# Minibinder variants against a Verrucomicrobiota YjeF C-terminal domain-containing protein

Target sequence: MLRRCKGKRLLTPHPGEMKRLFRDEQQSRGKTATKFCDRFPVTLLLKGSRTIIAERGRLLSYNTTGSPGMATGGMGDVLTGVCAALLGQGLSPYDAARVGAWLCGRAAEIAIFNGNQSERSLLPRDVLHHLGDAFKEL

Starting binder sequence: GDDRSASLAAAREAFRKYLREDGDSNPIARRLADELRRVKSMSPSEFAAEAIEYMQRNADVEIVSLDEEEEEQ

Folding the sequences together gives this model.
């Protein structure tokens, strides 16, 4: 069961993981994502200050929500969980990545601007706590 | 300005396939909202594990962590 998926795959690397996976020196992140998805039939969520969602045959999609404070251990689990939940609800990998990246980033912004956190004190649990608040804005 | 509005609009466009047009929340959207409320008390790793199991039961799709690509088996 677990290894029989012939459907689509969503990969969510951060920049360091992306370099190990697909070295593409001197190219913009957008060009790198496009080249990657031309070779590999997957949906790519390339984490960064402006997260890129890429897939063969689709326009690049950029997410602008979030905060530098999200660059902390454990934050990847929040993103993975949100995307997995959306995939389980039936969203395509491309759409799940776009919605998931937006939700996580927006929840971080809410935690900082309307909560009791700063960019330096932001923890993955703070983002988790505000996912519902972010979802209400959709 | 325009970048942030475009980012919200893109997320809404992606999510609209998830919503019904009858004015009430889509049953899927309601279930997701309920889960997001519930996750307030979970650790991030517990949330991820539960969501992945849910995904595996309900969709023919994988989410791949590159740190997990090495086979321990």
């Amino acid at each position: 069961m677990l290894r029989r998926c012939k459907g689509k795959r969503l990969l969510t690397p951060h920049p360091g993981e992306m370099k190990r996976l697909f070295r593409d020196e001197q190219q913009s992140r957008g060009k790198t994502a496009t080249k990657f998805c031309d070779r590999f039939p997957v949906t790519l969520l390339l984490k960064g200050s402006r997260t890129i969602i890429a897939e063969r045959g689709r326009l690049l999609s950029y997410n602008t929500t979030g905060s530098p404070g999200m660059a902390t251990g454990g934050m990847g689990d929040v993103l993975t969980g949100v995307c997995a939940a959306l995939l389980g609800q039936g969203l395509s990998p491309y759409d799940a990545a776009r919605v998931g990246a937006w939700l996580c980033g927006r929840a971080a912004e809410i935690a900082i601007f309307n909560g009791n956190q700063s960019e330096r004190s932001l923890l993955p649990r703070d983002v988790l706590h505000h996912l519902g608040d972010a979802f209400k804005e959709l | 300005g325009d970048d942030r509005s475009a980012s919200l609009a893109a997320a809404r466009e992606a999510f609209r396939k998830y919503l019904r047009e009858d004015g009430d929340s889509n049953p899927i959207a309601r279930r997701l909202a309920d889960e997001l409320r519930r996750v307030k008390s979970m650790s991030p790793s517990e949330f991820a594990a539960e969501a992945i199991e849910y995904m595996q039961r309900n969709a023919d799709v994988e989410i791949v962590s590159l740190d997990e690509e090495e086979e321990e088996q």

All structures and effects on binding described here are computational predictions, not measurements.

## Asp3 to Asn, Pro44 to Asp and Asp60 to Asn

In the starting binder, Pro44 of helix 3 rests against target Val78, Pro124 and Leu128, while loop residues Asp3 and Asp60 only graze the target. The mutant is predicted to diminish binding sharply, and no reliable complex emerges. A charge in that nonpolar patch is a plausible cause, although the loop changes may also contribute.

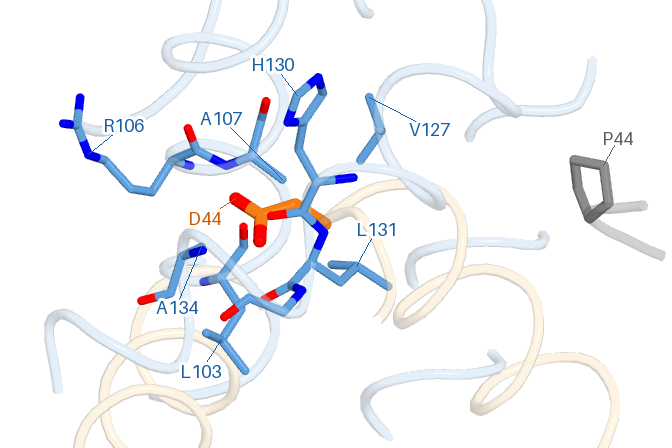
Pro44 to Asp, overlaid on the earlier pose near target Val127 and Leu131, with the old side chain gray, the new one orange and target residues blue. In every panel, a dashed line is a polar contact in that particular model; only those that persist from model to model count as bonds in the text.

## Ser45 to Asp, Val61 to Ser and Val64 to Ile

Ser45 in helix 3 brushes target Asp77. On the binder's strand, Val61 contacts target Lys8 and Leu87, and Val64 contacts target Arg9 and Leu11. Predicted binding diminishes greatly, leaving the binder's placement uncertain. Lost nonpolar contact at position 61 or repulsion from target Asp77 could be responsible.

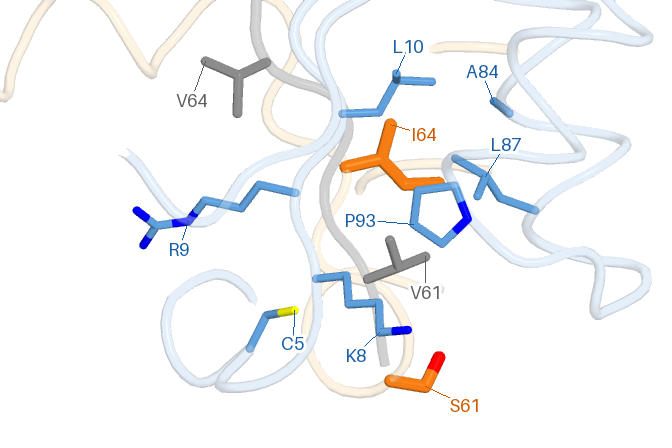
Val61 to Ser and Val64 to Ile, overlaid near target Lys8, Arg9 and Leu87.

## Glu62 to Arg

Strand residue Glu62 pairs its backbone with target Lys8 and Leu10 and forms a salt bridge with target Arg9. This change is predicted to diminish binding severely. No dependable pose remains, possibly because arginine brings positive charge to an already basic target strand.

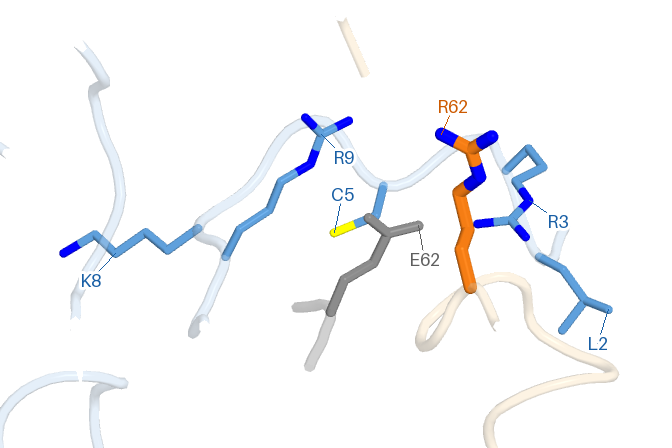
Glu62 to Arg, overlaid near target Lys8 and Arg9.

## Asp60 to Gly

Asp60, in the loop before the binder's strand, lightly touches target Gly7 and Lys8. Modelled binding is much diminished, with no well-defined complex. Such faint contacts do not explain the result, but glycine may make the approach to the strand too flexible.

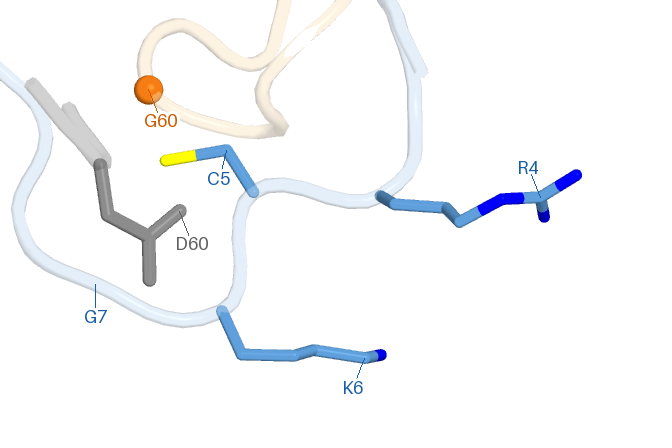
Asp60 to Gly, overlaid near target Lys6 and Gly7.

## Glu13 to Ala

Glu13 in helix 1 forms a salt bridge with target Arg98. Predicted binding is essentially unchanged, so the starting design remains the current lead. Alanine makes no lasting contact, while binder Arg16 gains a hydrogen bond to the backbone of target Leu138. The salt bridge appears dispensable.

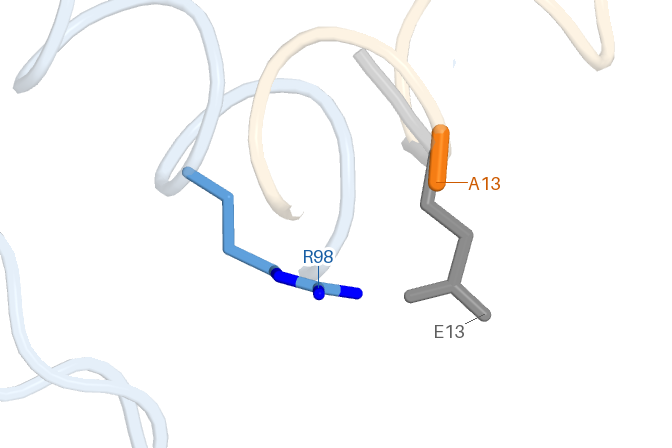
Glu13 to Ala beside target Arg98.

## Glu13 to Asp

This mutant shortens the same acidic partner of target Arg98. The change is predicted to diminish binding. Asp13 keeps the salt bridge, so that contact does not account for the decline. Aspartate suits helices less well than glutamate or alanine, which could explain both results.

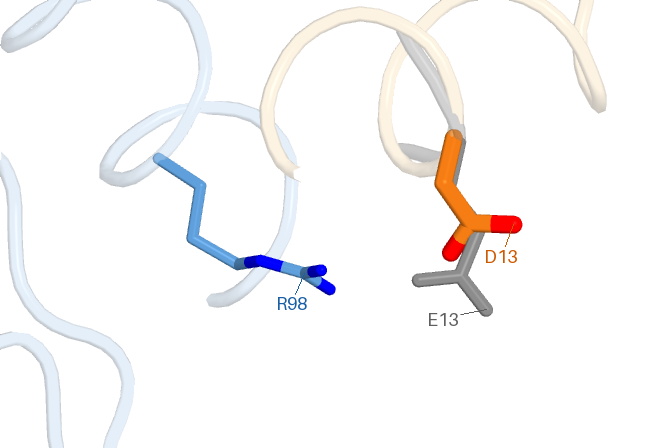
Glu13 to Asp beside target Arg98.

## Asn58 to Glu, Asp60 to Tyr and Glu62 to Tyr

Asn58 in helix 3 lies against target Gly88, Asp60 grazes target Gly7 and Lys8, and Glu62 pairs with target Arg9. Together the changes greatly diminish predicted binding, and the binder cannot be placed reliably. Removing two acids beside a basic target segment may be costly, consistent with the single changes at positions 60 and 62.

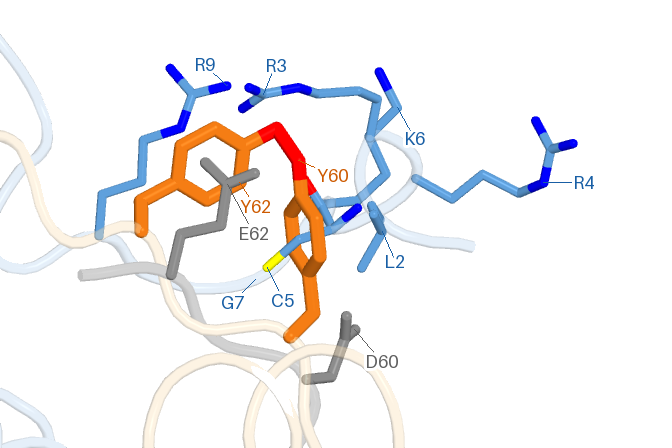
Asp60 to Tyr and Glu62 to Tyr, overlaid near target Arg4, Lys6 and Arg9.

## Ala6 to Ile, Ala29 to Arg and Glu69 to Leu

Ala6 in the binder's N-terminal loop and Glu69 in helix 4 have no stable contacts, and Ala29 in helix 2 just reaches target Phe135. This mutant is predicted to boost binding greatly and becomes the current lead.

Ile6 nestles against target Ser61, Tyr62, Asn63, Arg98 and Trp102, and its backbone hydrogen-bonds to target Tyr62 and Thr64. Arg29 meets target Phe135 and bonds to the backbone of target Leu138, while Leu69 contacts target Phe36 and Phe40. Binder Arg4 trades a salt bridge with target Glu109 for backbone pairing with target Tyr62. Added nonpolar burial at both ends of the binder probably helps, though no single change can be credited.

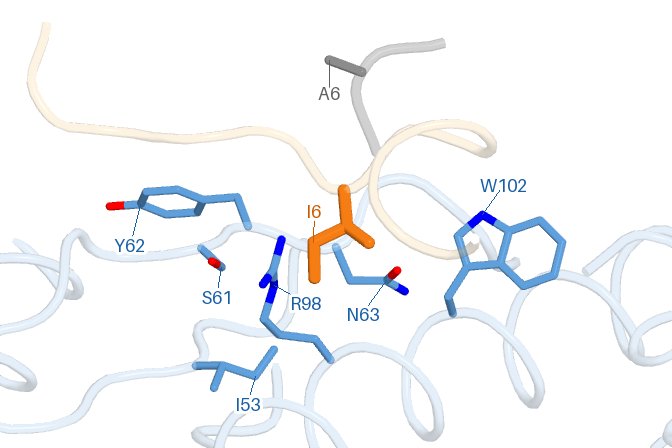
Ala6 to Ile near target Ser61, Tyr62 and Trp102, with the old binder overlaid on the new pose.

## Asp3 to Arg, Arg16 to Lys and Glu35 to Asp

All three make marginal contacts: Asp3 with target Leu60, Arg16 in helix 1 with target Glu137 and Leu138, and Glu35 in helix 2 with target Ala85. Binding is predicted to diminish steeply. Arg3 lies against target Tyr62, Lys16 has no steady partner, and Asp35 skims target Gln89. These small shifts leave the large loss unexplained.

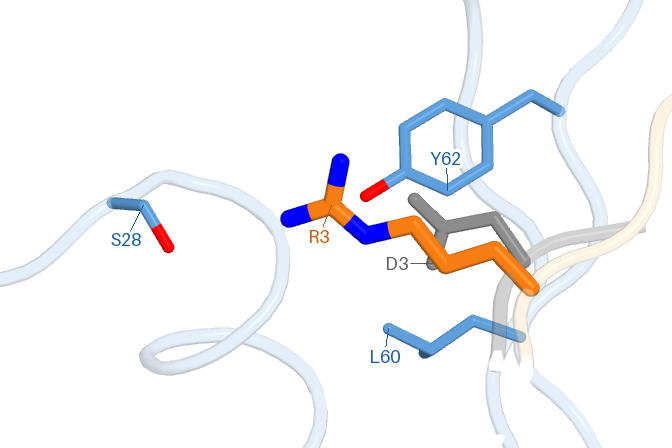
Asp3 to Arg near target Leu60 and Tyr62.

## Glu13 to Gly, Leu32 to Ala and Phe47 to His

Glu13 has no persistent contact in the current lead. Leu32 in helix 2 touches target Ala85, Leu86, Gln89 and Phe135, and Phe47 in helix 3 covers target Gly81, Val82 and Leu128. The combination strongly diminishes modelled binding and yields no trustworthy pose. It probably weakens two hydrophobic anchors, and glycine may also destabilize helix 1.

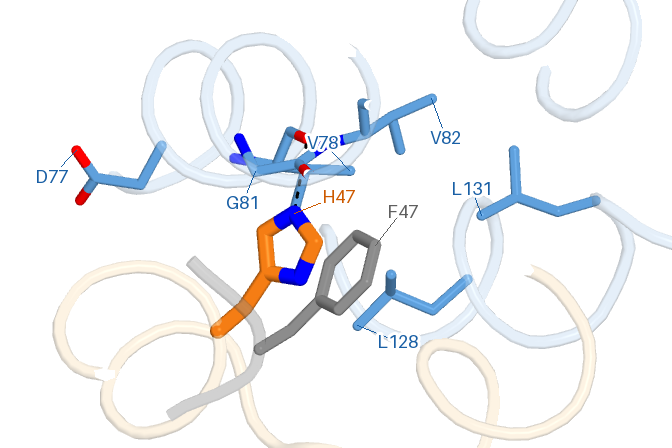
Phe47 to His near target Gly81, Val82 and Leu128.

## Arg4 to Leu

Binder Arg4, in the N-terminal loop, engages target Tyr62 only through its backbone. The change is predicted to boost binding and is carried into the current lead. Leu4 contacts target Leu59 and Ser61, and its backbone pairs with both Leu60 and Tyr62 of the target. A nonpolar side chain seems to settle the loop along this segment. Elsewhere, binder Glu62 gains a salt bridge with the target's own Arg4.

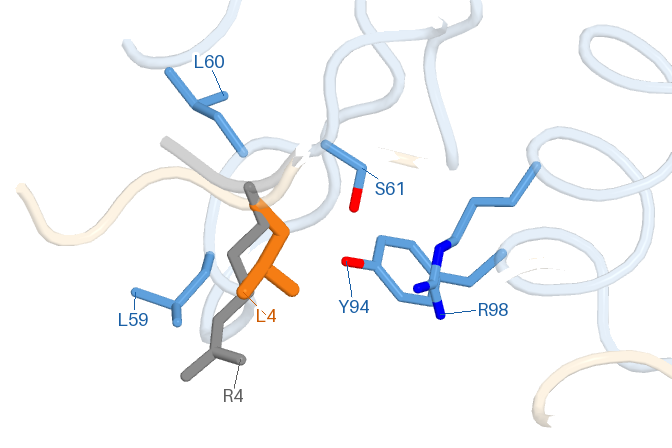
Binder Arg4 to Leu near target Leu59, Leu60 and Ser61.

## Lys40 to Asn, Ile63 to Met and Val64 to Gln

Lys40 in helix 2 leans on target His129. On the strand, Ile63 contacts target Ala84 and Leu87, and Val64 contacts target Arg9 and Leu11. Predicted binding is heavily diminished, with no reliable arrangement of the chains. Losing two beta-branched residues may weaken both the strand and its packing, although the effects are not separated.

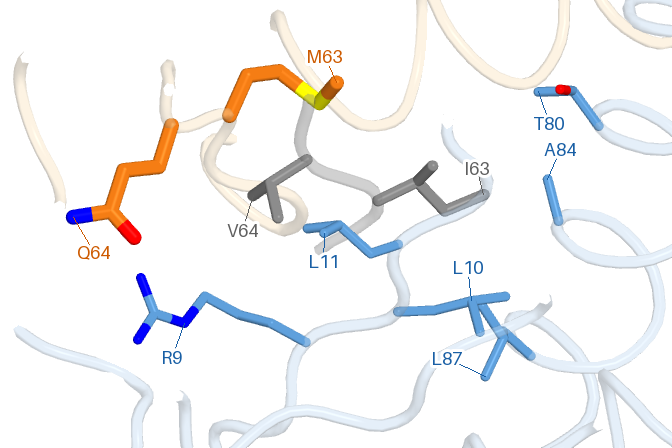
Ile63 to Met and Val64 to Gln, overlaid near target Arg9, Leu11 and Leu87.

## Val39 to Met, Ala51 to Met and Glu62 to Arg

Val39 in helix 2 touches target Leu128, Ala51 in helix 3 fits against target Gly81, Ala84 and Ala85, and Glu62 pairs with target Arg4. The mutant is predicted to diminish binding. Met39 loses steady contact, Met51 no longer touches target Ala84, and Arg62 keeps the backbone pairing without the salt bridge. Charge reversal again seems unfavorable, though the complex persists here, and the methionines may fit poorly.

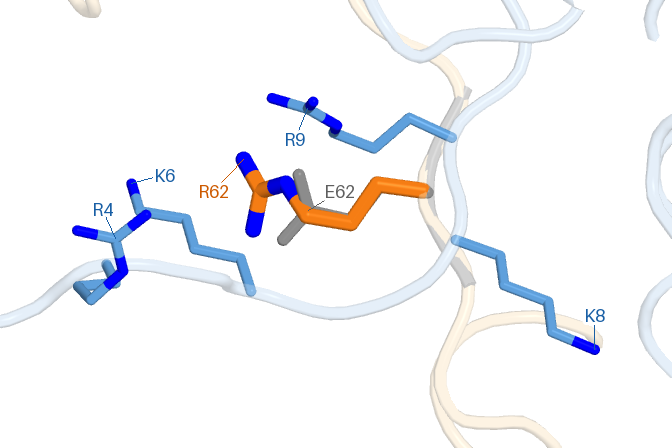
Glu62 to Arg near target Arg4, Lys8 and Arg9.

## Ile6 to Thr

Ile6 sits between the target's Ser61 to Asn63 segment and its Arg98 and Trp102. Threonine diminishes predicted binding by a wide margin. It retains the backbone bonds and adds a hydrogen bond to target Ser61, but packs only against target Arg98 and Trp102. Nonpolar bulk appears to matter more here than an extra polar bond.

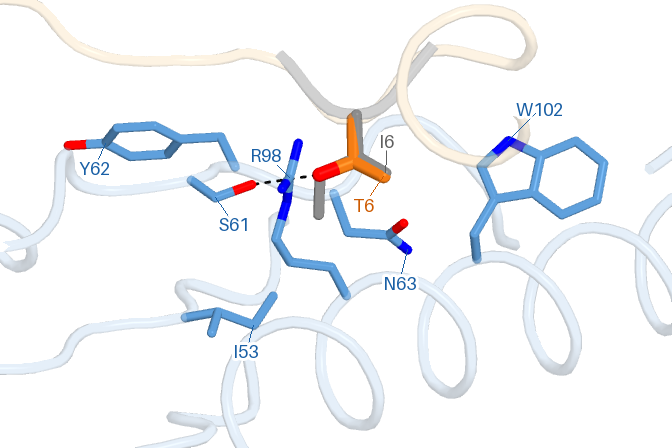
Ile6 to Thr near target Ser61, Arg98 and Trp102.

## Glu72 to Leu

Glu72 in helix 4 forms a salt bridge with target Arg9. Computed binding stays about level, and the change is not kept. Leu72 only brushes target Leu2, suggesting that this salt bridge near the binder's end contributes little.

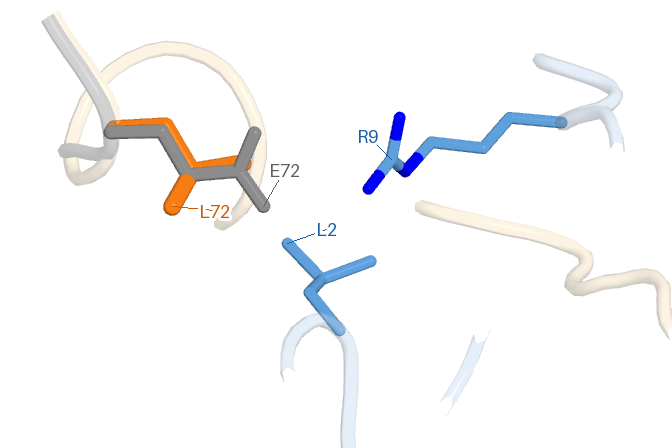
Glu72 to Leu near target Leu2 and Arg9.

## Tyr18 to His

Tyr18 in helix 1 lies against target Gly90, Leu91 and Asp95 and hydrogen-bonds to target Ser92 and Asp95. Histidine is predicted to diminish binding. It still touches target Leu91 and Ser92 and bonds to Asp95, but the hydrogen bonds to Ser92 disappear. The shorter side chain probably cannot complete this network.

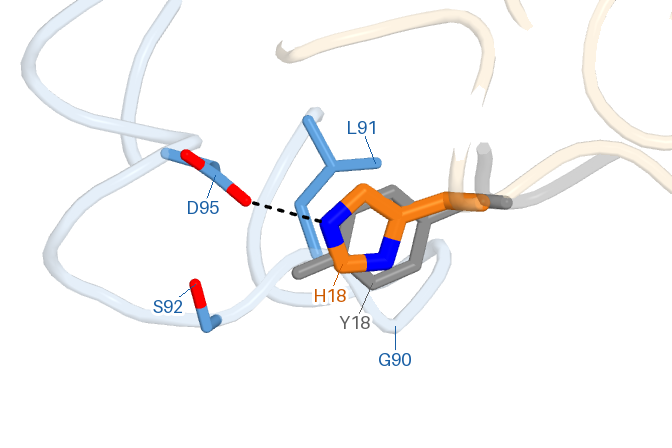
Tyr18 to His near target Leu91, Ser92 and Asp95.

## Ala6 to Ile, Ala29 to Arg, Glu69 to Leu and Arg4 to Leu combined

The best design carries these four changes, which together are predicted to boost binding greatly over the start. Its interface is modelled with confidence.

Final binder sequence: GDDLSISLAAAREAFRKYLREDGDSNPIRRRLADELRRVKSMSPSEFAAEAIEYMQRNADVEIVSLDELEEEQ

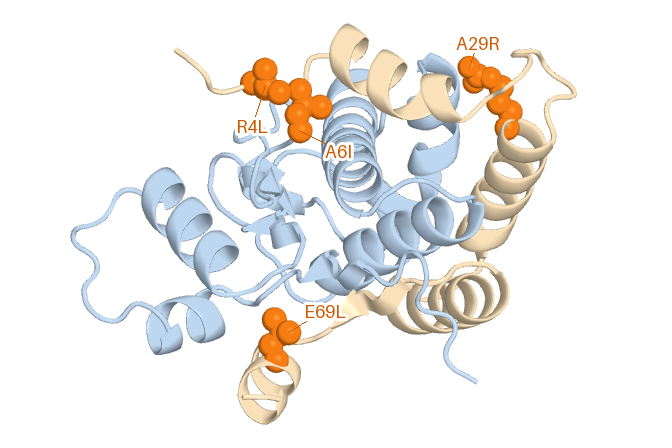
The whole final complex, with the target pale blue, the binder pale orange and side chains that differ from the start as orange spheres.

## What the predictions favor

The predictions favor nonpolar side chains at binder positions 4 and 6, with backbone pairing along target Leu60 to Tyr62. Single changes support both Leu4 and Ile6, as well as tyrosine at position 18 beside target Ser92 and Asp95. Arg29, near the target's C-terminus, and Leu69, against target Phe36 and Phe40, look suitable but are supported only as part of a combination.

The modelled interface also rests on hydrophobic binder residues Phe15, Leu32, Pro44 and Phe47, a small Ala51, and a beta-branched strand of Val61, Ile63 and Val64. Their importance is inferred from contacts and, except for Phe15, from combined changes. Acidic Asp60 and Glu62 are favored beside the target's basic N-terminal segment, whereas the salt bridges of Glu13 and Glu72 appear optional.

The predictions argue against threonine at position 6, aspartate at 13, histidine at 18, glycine at 60 and arginine at 62. Less directly, they discourage shrinking the hydrophobic anchors or making them polar.